# Substitutions in an antibody Fv directed at a Nocardia DUF4351 protein

The target is a DUF4351 domain-containing protein from Nocardia, possibly just one domain of it.

Target sequence: MTVSDTSEADLLPLVDQLGPPAKEAIVTTAERLRAEGEARGEARGKARGRAEALIELLTVKFDSLPTHIIETVHAGTPEQVRTWTARILTATTLDEIFA

The binder is an antibody Fv with a heavy chain (HC) and a light chain (LC), each numbered sequentially.

Starting design: VH: QVQLPESGPRLVKPSETLSLTCSVSGESISSTNIHWTWIRQHPGKGLEWIGNIYSTGLAVYSPSLKTRLTISIDTSKNQFYLRLNSATAADTAVYYCARIVRSRNSGGGLISGERVWGQGTTVTVSS VL: DIVMTQSPLSLPVTPGEPASISCRSSQSVVDSDGYSFVDWYLQKPGQSPQLLIYLASNRASGVPDRFSGSGSGTYFTLKISRVEAEDVGVYYCMQHYYLPYTFGQGTKVEIK

Computed backbone of the complex, before any changes:
Amino acid sequence: MTVSDTSEADLLPLVDQLGPPAKEAIVTTAERLRAEGEARGEARGKARGRAEALIELLTVKFDSLPTHIIETVHAGTPEQVRTWTARILTATTLDEIFA
Amino acid sequence: QVQLPESGPRLVKPSETLSLTCSVSGESISSTNIHWTWIRQHPGKGLEWIGNIYSTGLAVYSPSLKTRLTISIDTSKNQFYLRLNSATAADTAVYYCARIVRSRNSGGGLISGERVWGQGTTVTVSS
Amino acid sequence: DIVMTQSPLSLPVTPGEPASISCRSSQSVVDSDGYSFVDWYLQKPGQSPQLLIYLASNRASGVPDRFSGSGSGTYFTLKISRVEAEDVGVYYCMQHYYLPYTFGQGTKVEIK
């Protein structure tokens, strides 16, 4: 549903004054913006799932976690989270994981 | 001025789900450096942390409640939620939502005024 | 879990006199930069907790200067230099260095 996009809703009243080619261009733009929003949502969901998994593994290995570790994982890029997760197998301290 | 009113049913039957809403006003719930918190206080007793949630949906839970607990967030409504399944009389308490962040920013500086509490809502679990 | 132990649990006071409350953590709640992650709250009758002191020694905005906090490591103290009638209520220390966050049992301050 492309009509829920705020950008599309703002443009529709003006488009009614234009011919079919302009209306189609606006609809196509709205579809692209919606698709980009969905892709960002899916990527964000995967990143959250990886961060949650990392926190679970850290909790199993280290027991009580300092709150700054949660904040560090929350702020981590997908690449950083992947790197930190890989280090769990060999690390003996939290510092070794987040170095 | 940030306010965090709690709302939801005040009576819950045993085995049912305790559900509460915290409505945040005066500030956007979407800030990435802030986490949102549920805390409860049993009758005549002290305070117990329940869990935290970030605007991304990442949540951490008290180990004692983790198996029954879900905290969720809806940034479009500026609200976050508490669901506690399989309620028992031991869950009778005043429930607070709060903004309790660490007192330091990422640069090592201090952040005063980072703690805001709701007024609290009493939930009774009984037949 | 980090246990926070307050003393005393009941503290009758006379207005105008000093008061002191202590809080001990079962292990260190200090970060690598030396900050102690202990806050002090006052819960007046019928109200939600209000912040008095953060990071062991920093007075929160709007809190009178008769309130002060000190301590490091595992031992922390809240002092009221001259108690006033509006200071009655239950005082809590809280650590937020480790999850779960944990509170002391509370110290009930009342006028004797």

The site centres on a target loop, Ser64 to Pro66, and the following helix, which presents Thr67, His68, Ile70, Glu71 and His74. Initially, CDR-L3 lies along the loop, CDR-H2 covers the helix and its neighbour, and CDR-H3 reaches target Glu71. All structures and binding outcomes here are computed, not measured. Each mutant is made from, and compared with, the best design so far, called the reference.

## Threonine in place of HC Gly109

In this model, threonine in place of HC Gly109 appears to improve binding, and it is kept. Neither residue holds a steady target contact from this CDR-H3 position. HC Leu58 gains packing against target Ala51, so the effect may be indirect.

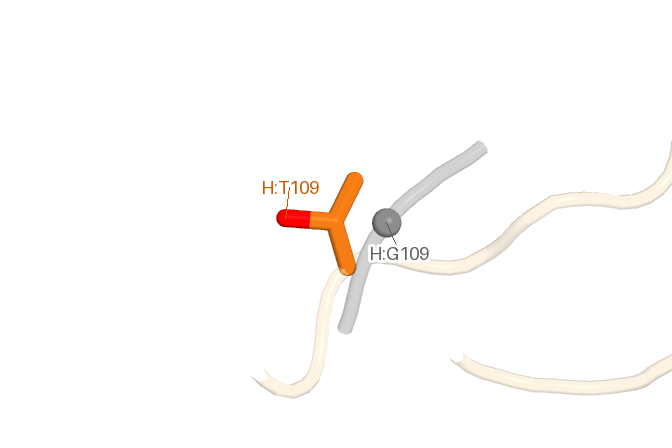
Threonine in place of HC Gly109, with the old residue gray and the new orange; target residues, blue in other close-ups, are too distant to appear. Each close-up shows one of several predicted models, with close polar atoms joined by dashes; the description keeps to bonds found in a majority of the models.

## Aspartate in place of HC Val60, proline in place of HC Ser112

With aspartate at HC 60 and proline at HC 112, the binder's hold is predicted to loosen sharply. Valine packs against target Ile70, serine has no steady contact, and the mutant cannot be placed reliably. A charge beside isoleucine or a stiffened CDR-H3 could be responsible.

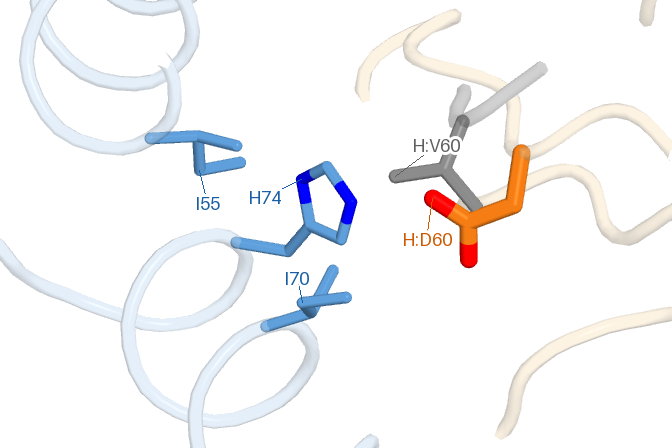
Aspartate in place of HC Val60, with target Ile55, Ile70 and His74.

## Lysine in place of HC Tyr54, tyrosine in place of HC Leu58

The mutant with HC Lys54 and Tyr58 will presumably bind far more weakly than the reference. The original CDR-H2 residues both touch target His74, and leucine also meets Ala51, Glu52 and Ile55. No dependable pose remains, perhaps through lost aromatic packing or added bulk.

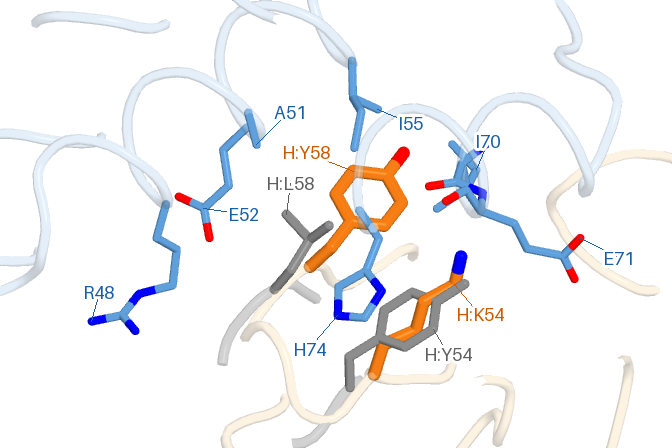
Lysine and tyrosine in place of HC Tyr54 and Leu58, with target Glu52, Ile55 and His74.

## Phenylalanine in place of HC His35

Phenylalanine in place of HC His35 appears, in this model, to make binding much worse. The CDR-H1 histidine packs against target Glu71 and hydrogen-bonds to it. Phenylalanine cannot supply that bond, which may explain the mutant's uncertain placement.

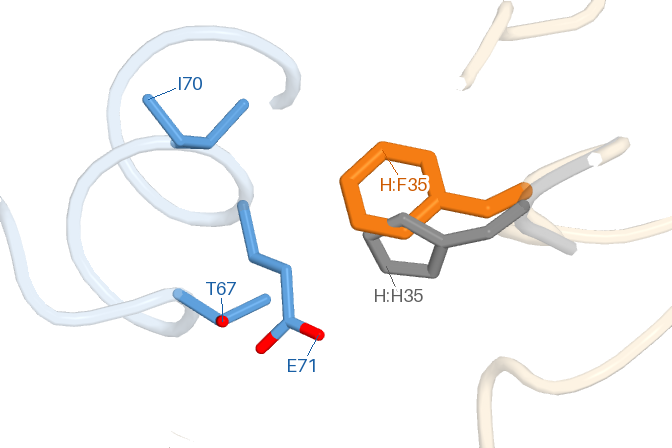
Phenylalanine in place of HC His35, with target Thr67, Ile70 and Glu71.

## Serine in place of HC Leu58

With serine in place of HC Leu58, the hold is expected to loosen. Leucine rests against target Ala51, Glu52, Ile55 and His74, whereas the mutant finds no convincing pose. A small polar side chain probably cannot replace that packing.

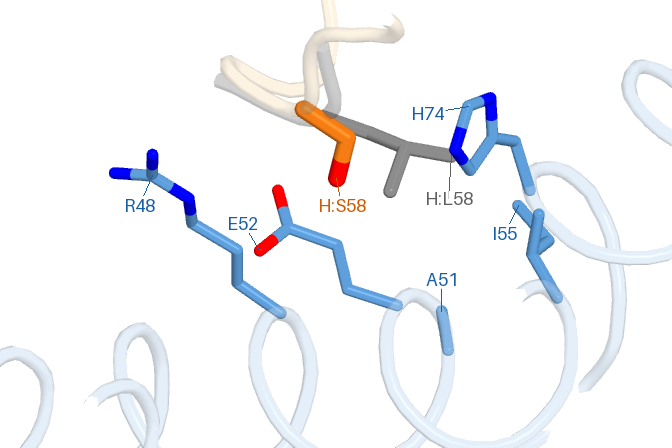
Serine in place of HC Leu58, with target Ala51, Glu52, Ile55 and His74.

## Arginine in place of HC Thr32, serine in place of HC Gly107

The mutant with HC Arg32 and Ser107 is predicted to bind more strongly, and becomes the reference. Neither position touches the target steadily before or after, so the contacts leave the gain unexplained.

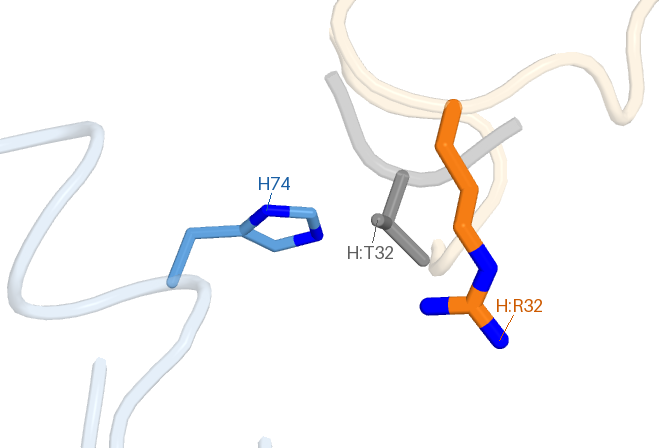
Arginine in place of HC Thr32, with target His74.

## Tryptophan in place of LC Tyr97

In this model, tryptophan in place of LC Tyr97 leaves binding far worse. The CDR-L3 tyrosine packs against target Pro66 and His68, and its backbone hydrogen-bonds to that of target Thr67. The mutant has no trustworthy pose, suggesting that the larger ring upsets this close fit.

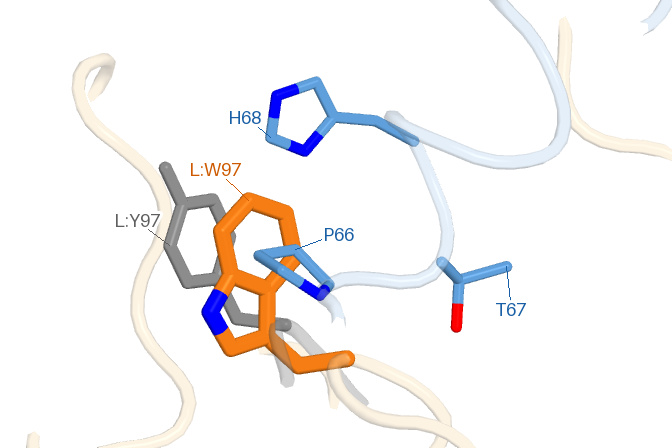
Tryptophan in place of LC Tyr97, with target Pro66, Thr67 and His68.

## Leucine in place of HC Arg102

With leucine in place of HC Arg102, the predicted hold loosens. The CDR-H3 arginine touches target Thr67 and forms a salt bridge with Glu71, while leucine keeps only packing against Glu71. The lost charge pair is the likely cost. Elsewhere, LC Leu99 gains contact with target Thr67, and HC Leu58 loses target Ile55.

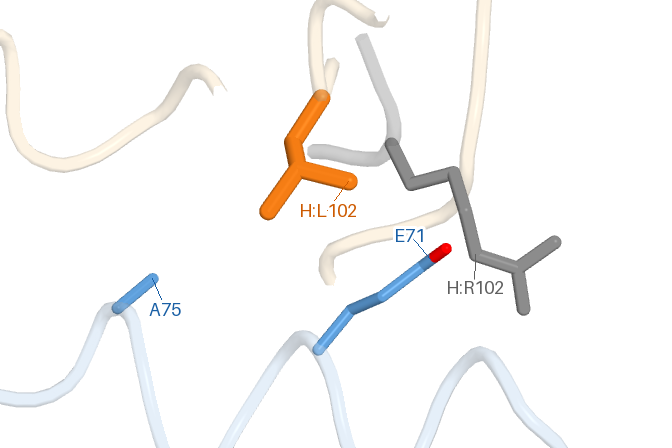
Leucine in place of HC Arg102, with target Glu71 and Ala75.

## Valine in place of HC His35, tyrosine in place of HC Arg102

The mutant with HC Val35 and Tyr102 is expected to bind far more weakly. It gives up both a hydrogen bond and a salt bridge to target Glu71, and its position becomes uncertain. The carboxylate may be left short of partners, though the two effects cannot be separated.

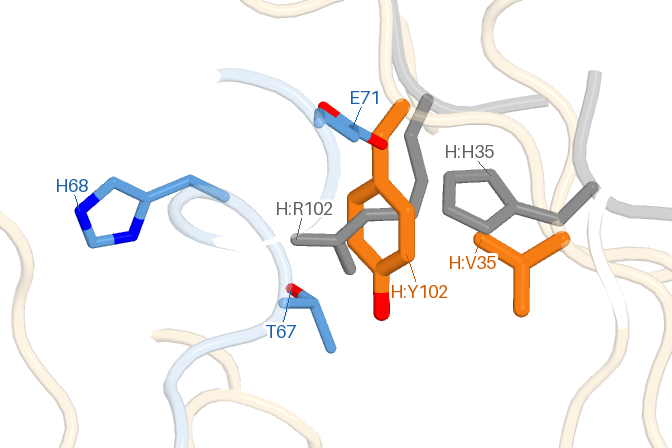
Valine and tyrosine in place of HC His35 and Arg102, with target Thr67, His68 and Glu71.

## Glycine in place of HC Leu58, histidine in place of LC Asp33

In this model, glycine at HC 58 with histidine at LC 33 appears to improve binding, and both are kept. Glycine only grazes target Arg48, Glu52 and His74, giving up leucine's packing. The CDR-L1 histidine brushes target Asp95, where aspartate has no steady contact.

The pose also shifts. HC Arg32 now packs against target Ala75 and hydrogen-bonds to the target Gly76 backbone, while HC Ser55 bonds to the target His74 backbone. HC Val60 leaves target Ile70, HC Arg102 leaves target Thr67, and HC Lys66 loses its salt bridge to target Glu56. Glycine may allow this resettling, or histidine may relieve repulsion between aspartates, but neither can be credited alone.

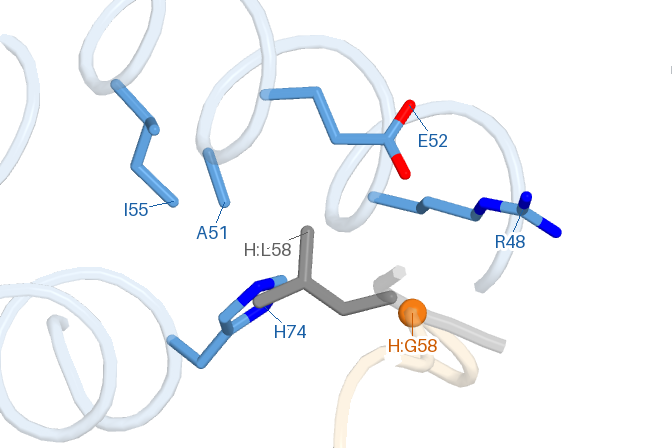
Glycine in place of HC Leu58, with target Arg48, Glu52, Ile55 and His74.

## Phenylalanine in place of HC His35, revisited

Provided phenylalanine replaces HC His35, the hold is now predicted to tighten, and this mutant becomes the reference. Histidine at this stage packs against target Glu71 without hydrogen-bonding, and phenylalanine keeps that packing. The substitution probably fares differently because there is no longer a bond to lose.

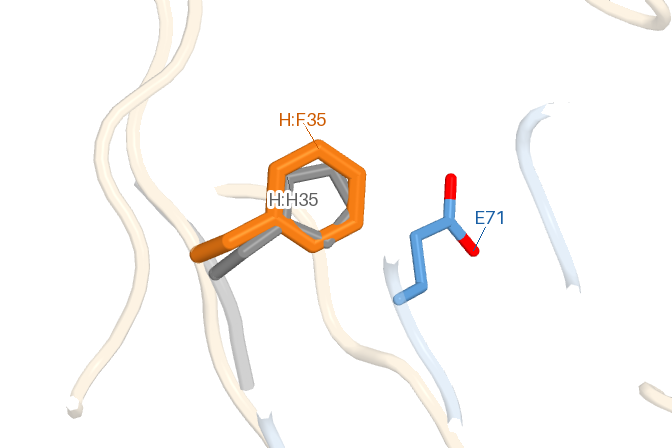
Phenylalanine in place of HC His35, with target Glu71.

## Aspartate in place of LC Tyr98

The LC Asp98 mutant is expected to bind far more weakly than the reference. Tyrosine lies across target Ser64, Leu65 and Pro66, and no reliable pose survives its replacement. A short, charged side chain seems poorly suited to covering this loop.

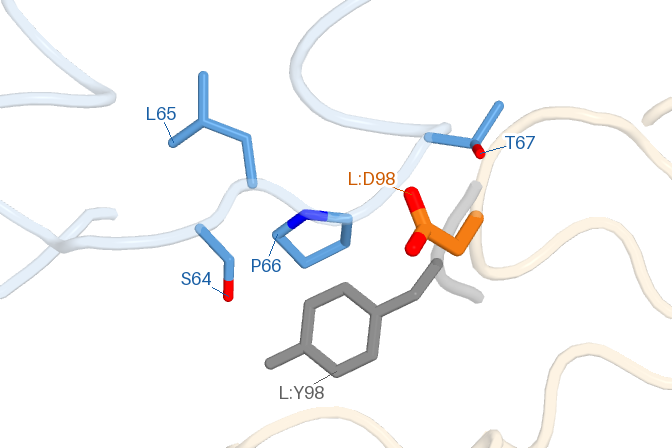
Aspartate in place of LC Tyr98, with target Ser64 to Thr67.

## Serine in place of LC Tyr98

In this model, serine in place of LC Tyr98 makes binding much worse. The packing on the target loop again gives way to an uncertain pose. Since serine is neutral, the missing ring is a likelier common cause than charge.

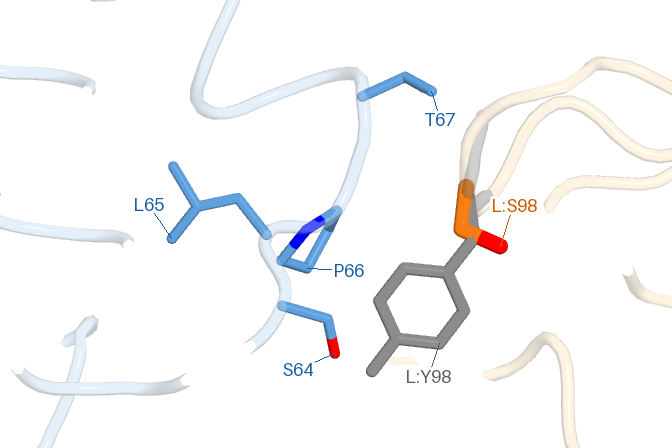
Serine in place of LC Tyr98, with target Ser64 to Thr67.

## Tryptophan in place of LC Tyr101

With tryptophan in place of LC Tyr101, the hold is predicted to loosen greatly. Tyrosine packs against target Thr67 and hydrogen-bonds to Glu71. Tryptophan is bulkier and lacks the hydroxyl, either of which could explain why no clear pose emerges.

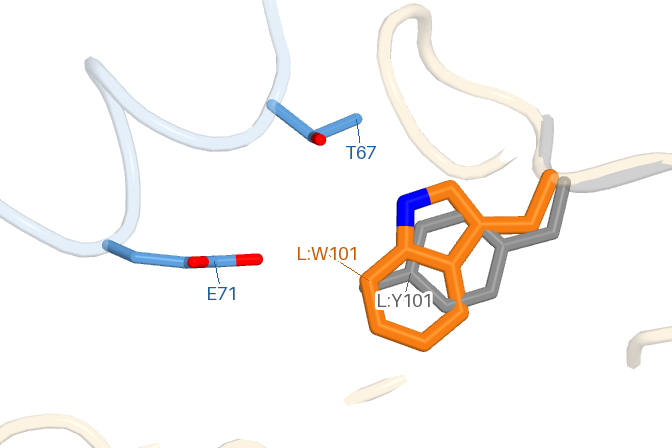
Tryptophan in place of LC Tyr101, with target Thr67 and Glu71.

## Leucine in place of HC Arg102, revisited

The HC Leu102 mutant is expected to bind about as well as the reference, which stays unchanged. Arginine now packs against target Glu71 and Ala75 without a salt bridge, and leucine retains the Glu71 contact. With no charge pair at stake, the exchange apparently costs little.

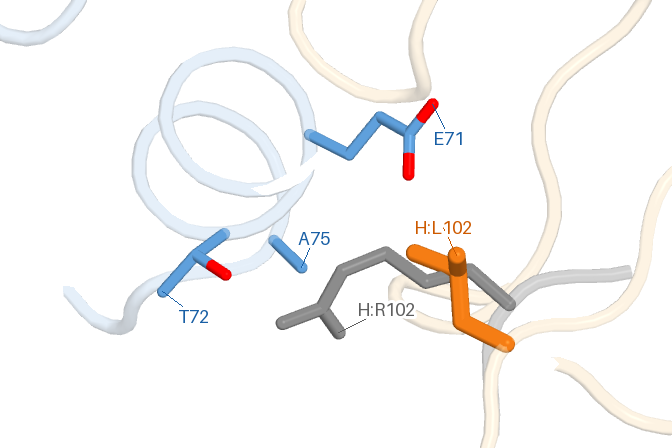
Leucine in place of HC Arg102, with target Glu71, Thr72 and Ala75.

## Leucine in place of HC Arg102, serine in place of HC Leu110

In this model, leucine at HC 102 with serine at HC 110 appears to improve binding, and both are kept. HC Leu102 still meets target Glu71, serine drops the faint Glu71 contact of HC Leu110, and HC Arg104 gains packing against target His68. Because HC Leu102 alone is neutral, serine seems to supply the gain in this pairing, perhaps by letting CDR-H3 rearrange.

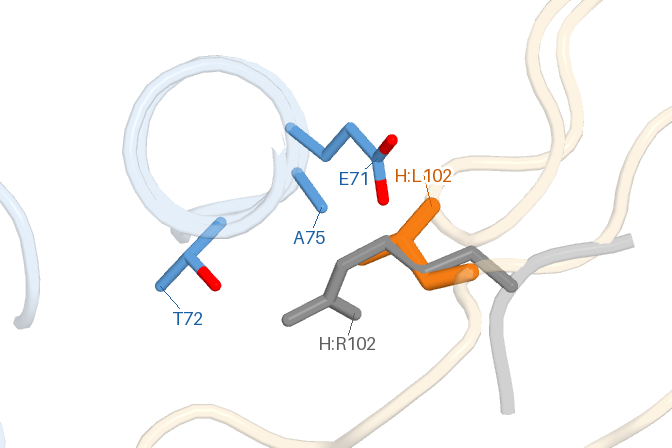
Leucine in place of HC Arg102 in the double mutant, with target Glu71, Thr72 and Ala75.

## Glutamine in place of HC Gly57, asparagine in place of LC Ser32

With glutamine at HC 57 and asparagine at LC 32, the predicted hold loosens severely. Glycine lightly touches target Arg48, serine hydrogen-bonds to target Asp95, and the mutant cannot be positioned with confidence. Crowding in CDR-H2 and a disrupted bond are both plausible.

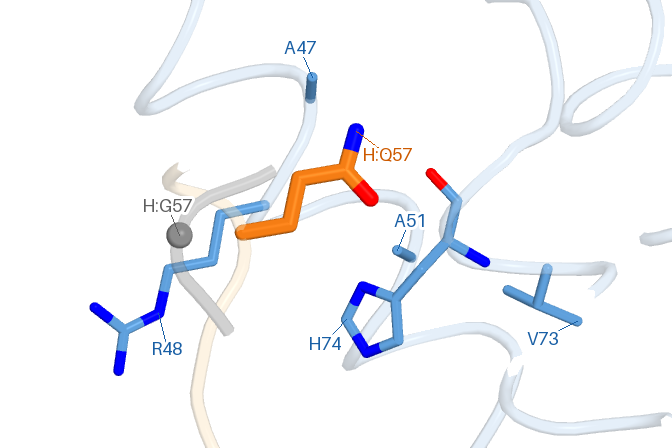
Glutamine in place of HC Gly57, with target Ala47, Arg48, Ala51 and His74.

## The resulting design and what the target wants

The best design carries HC Arg32, Phe35, Gly58, Leu102, Ser107, Thr109 and Ser110, plus LC His33. It is predicted to bind far better than the start, with a confidently modelled interface.

Final design: VH: QVQLPESGPRLVKPSETLSLTCSVSGESISSRNIFWTWIRQHPGKGLEWIGNIYSTGGAVYSPSLKTRLTISIDTSKNQFYLRLNSATAADTAVYYCARIVLSRNSSGTSISGERVWGQGTTVTVSS VL: DIVMTQSPLSLPVTPGEPASISCRSSQSVVDSHGYSFVDWYLQKPGQSPQLLIYLASNRASGVPDRFSGSGSGTYFTLKISRVEAEDVGVYYCMQHYYLPYTFGQGTKVEIK

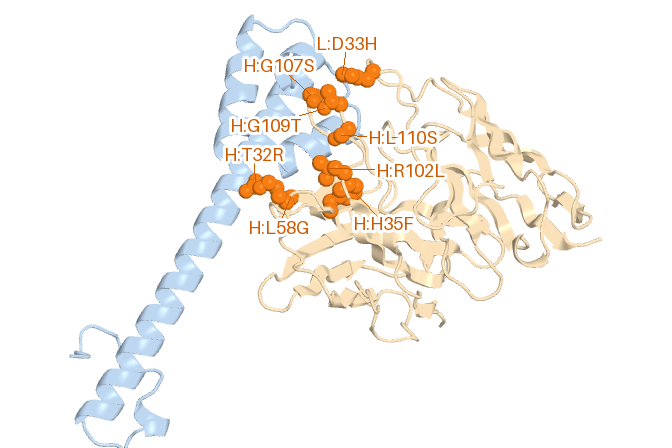
The final complex, with the target pale blue, the binder pale orange and side chains that differ from the start as orange spheres.

The predictions favor tyrosines at LC 97, 98 and 101, covering target Ser64 to His68 and bonding to Glu71, with CDR-L3 backbone bonds to target Thr67. Avoid tryptophan at LC 97 or 101 and small polar residues at LC 98. On the flanks, the favored design has aromatic HC Tyr54 and polar HC Thr56 at target His74, long HC Arg32 reaching the target Gly76 backbone, and small LC Ser32 bonding to target Asp95.

Around target Glu71, the preference depends on the pose. Avoid removing HC His35 or Arg102 while they make polar bonds to it. Once they only pack, the predictions favor phenylalanine at HC 35 and, alongside HC Ser110, leucine at HC 102.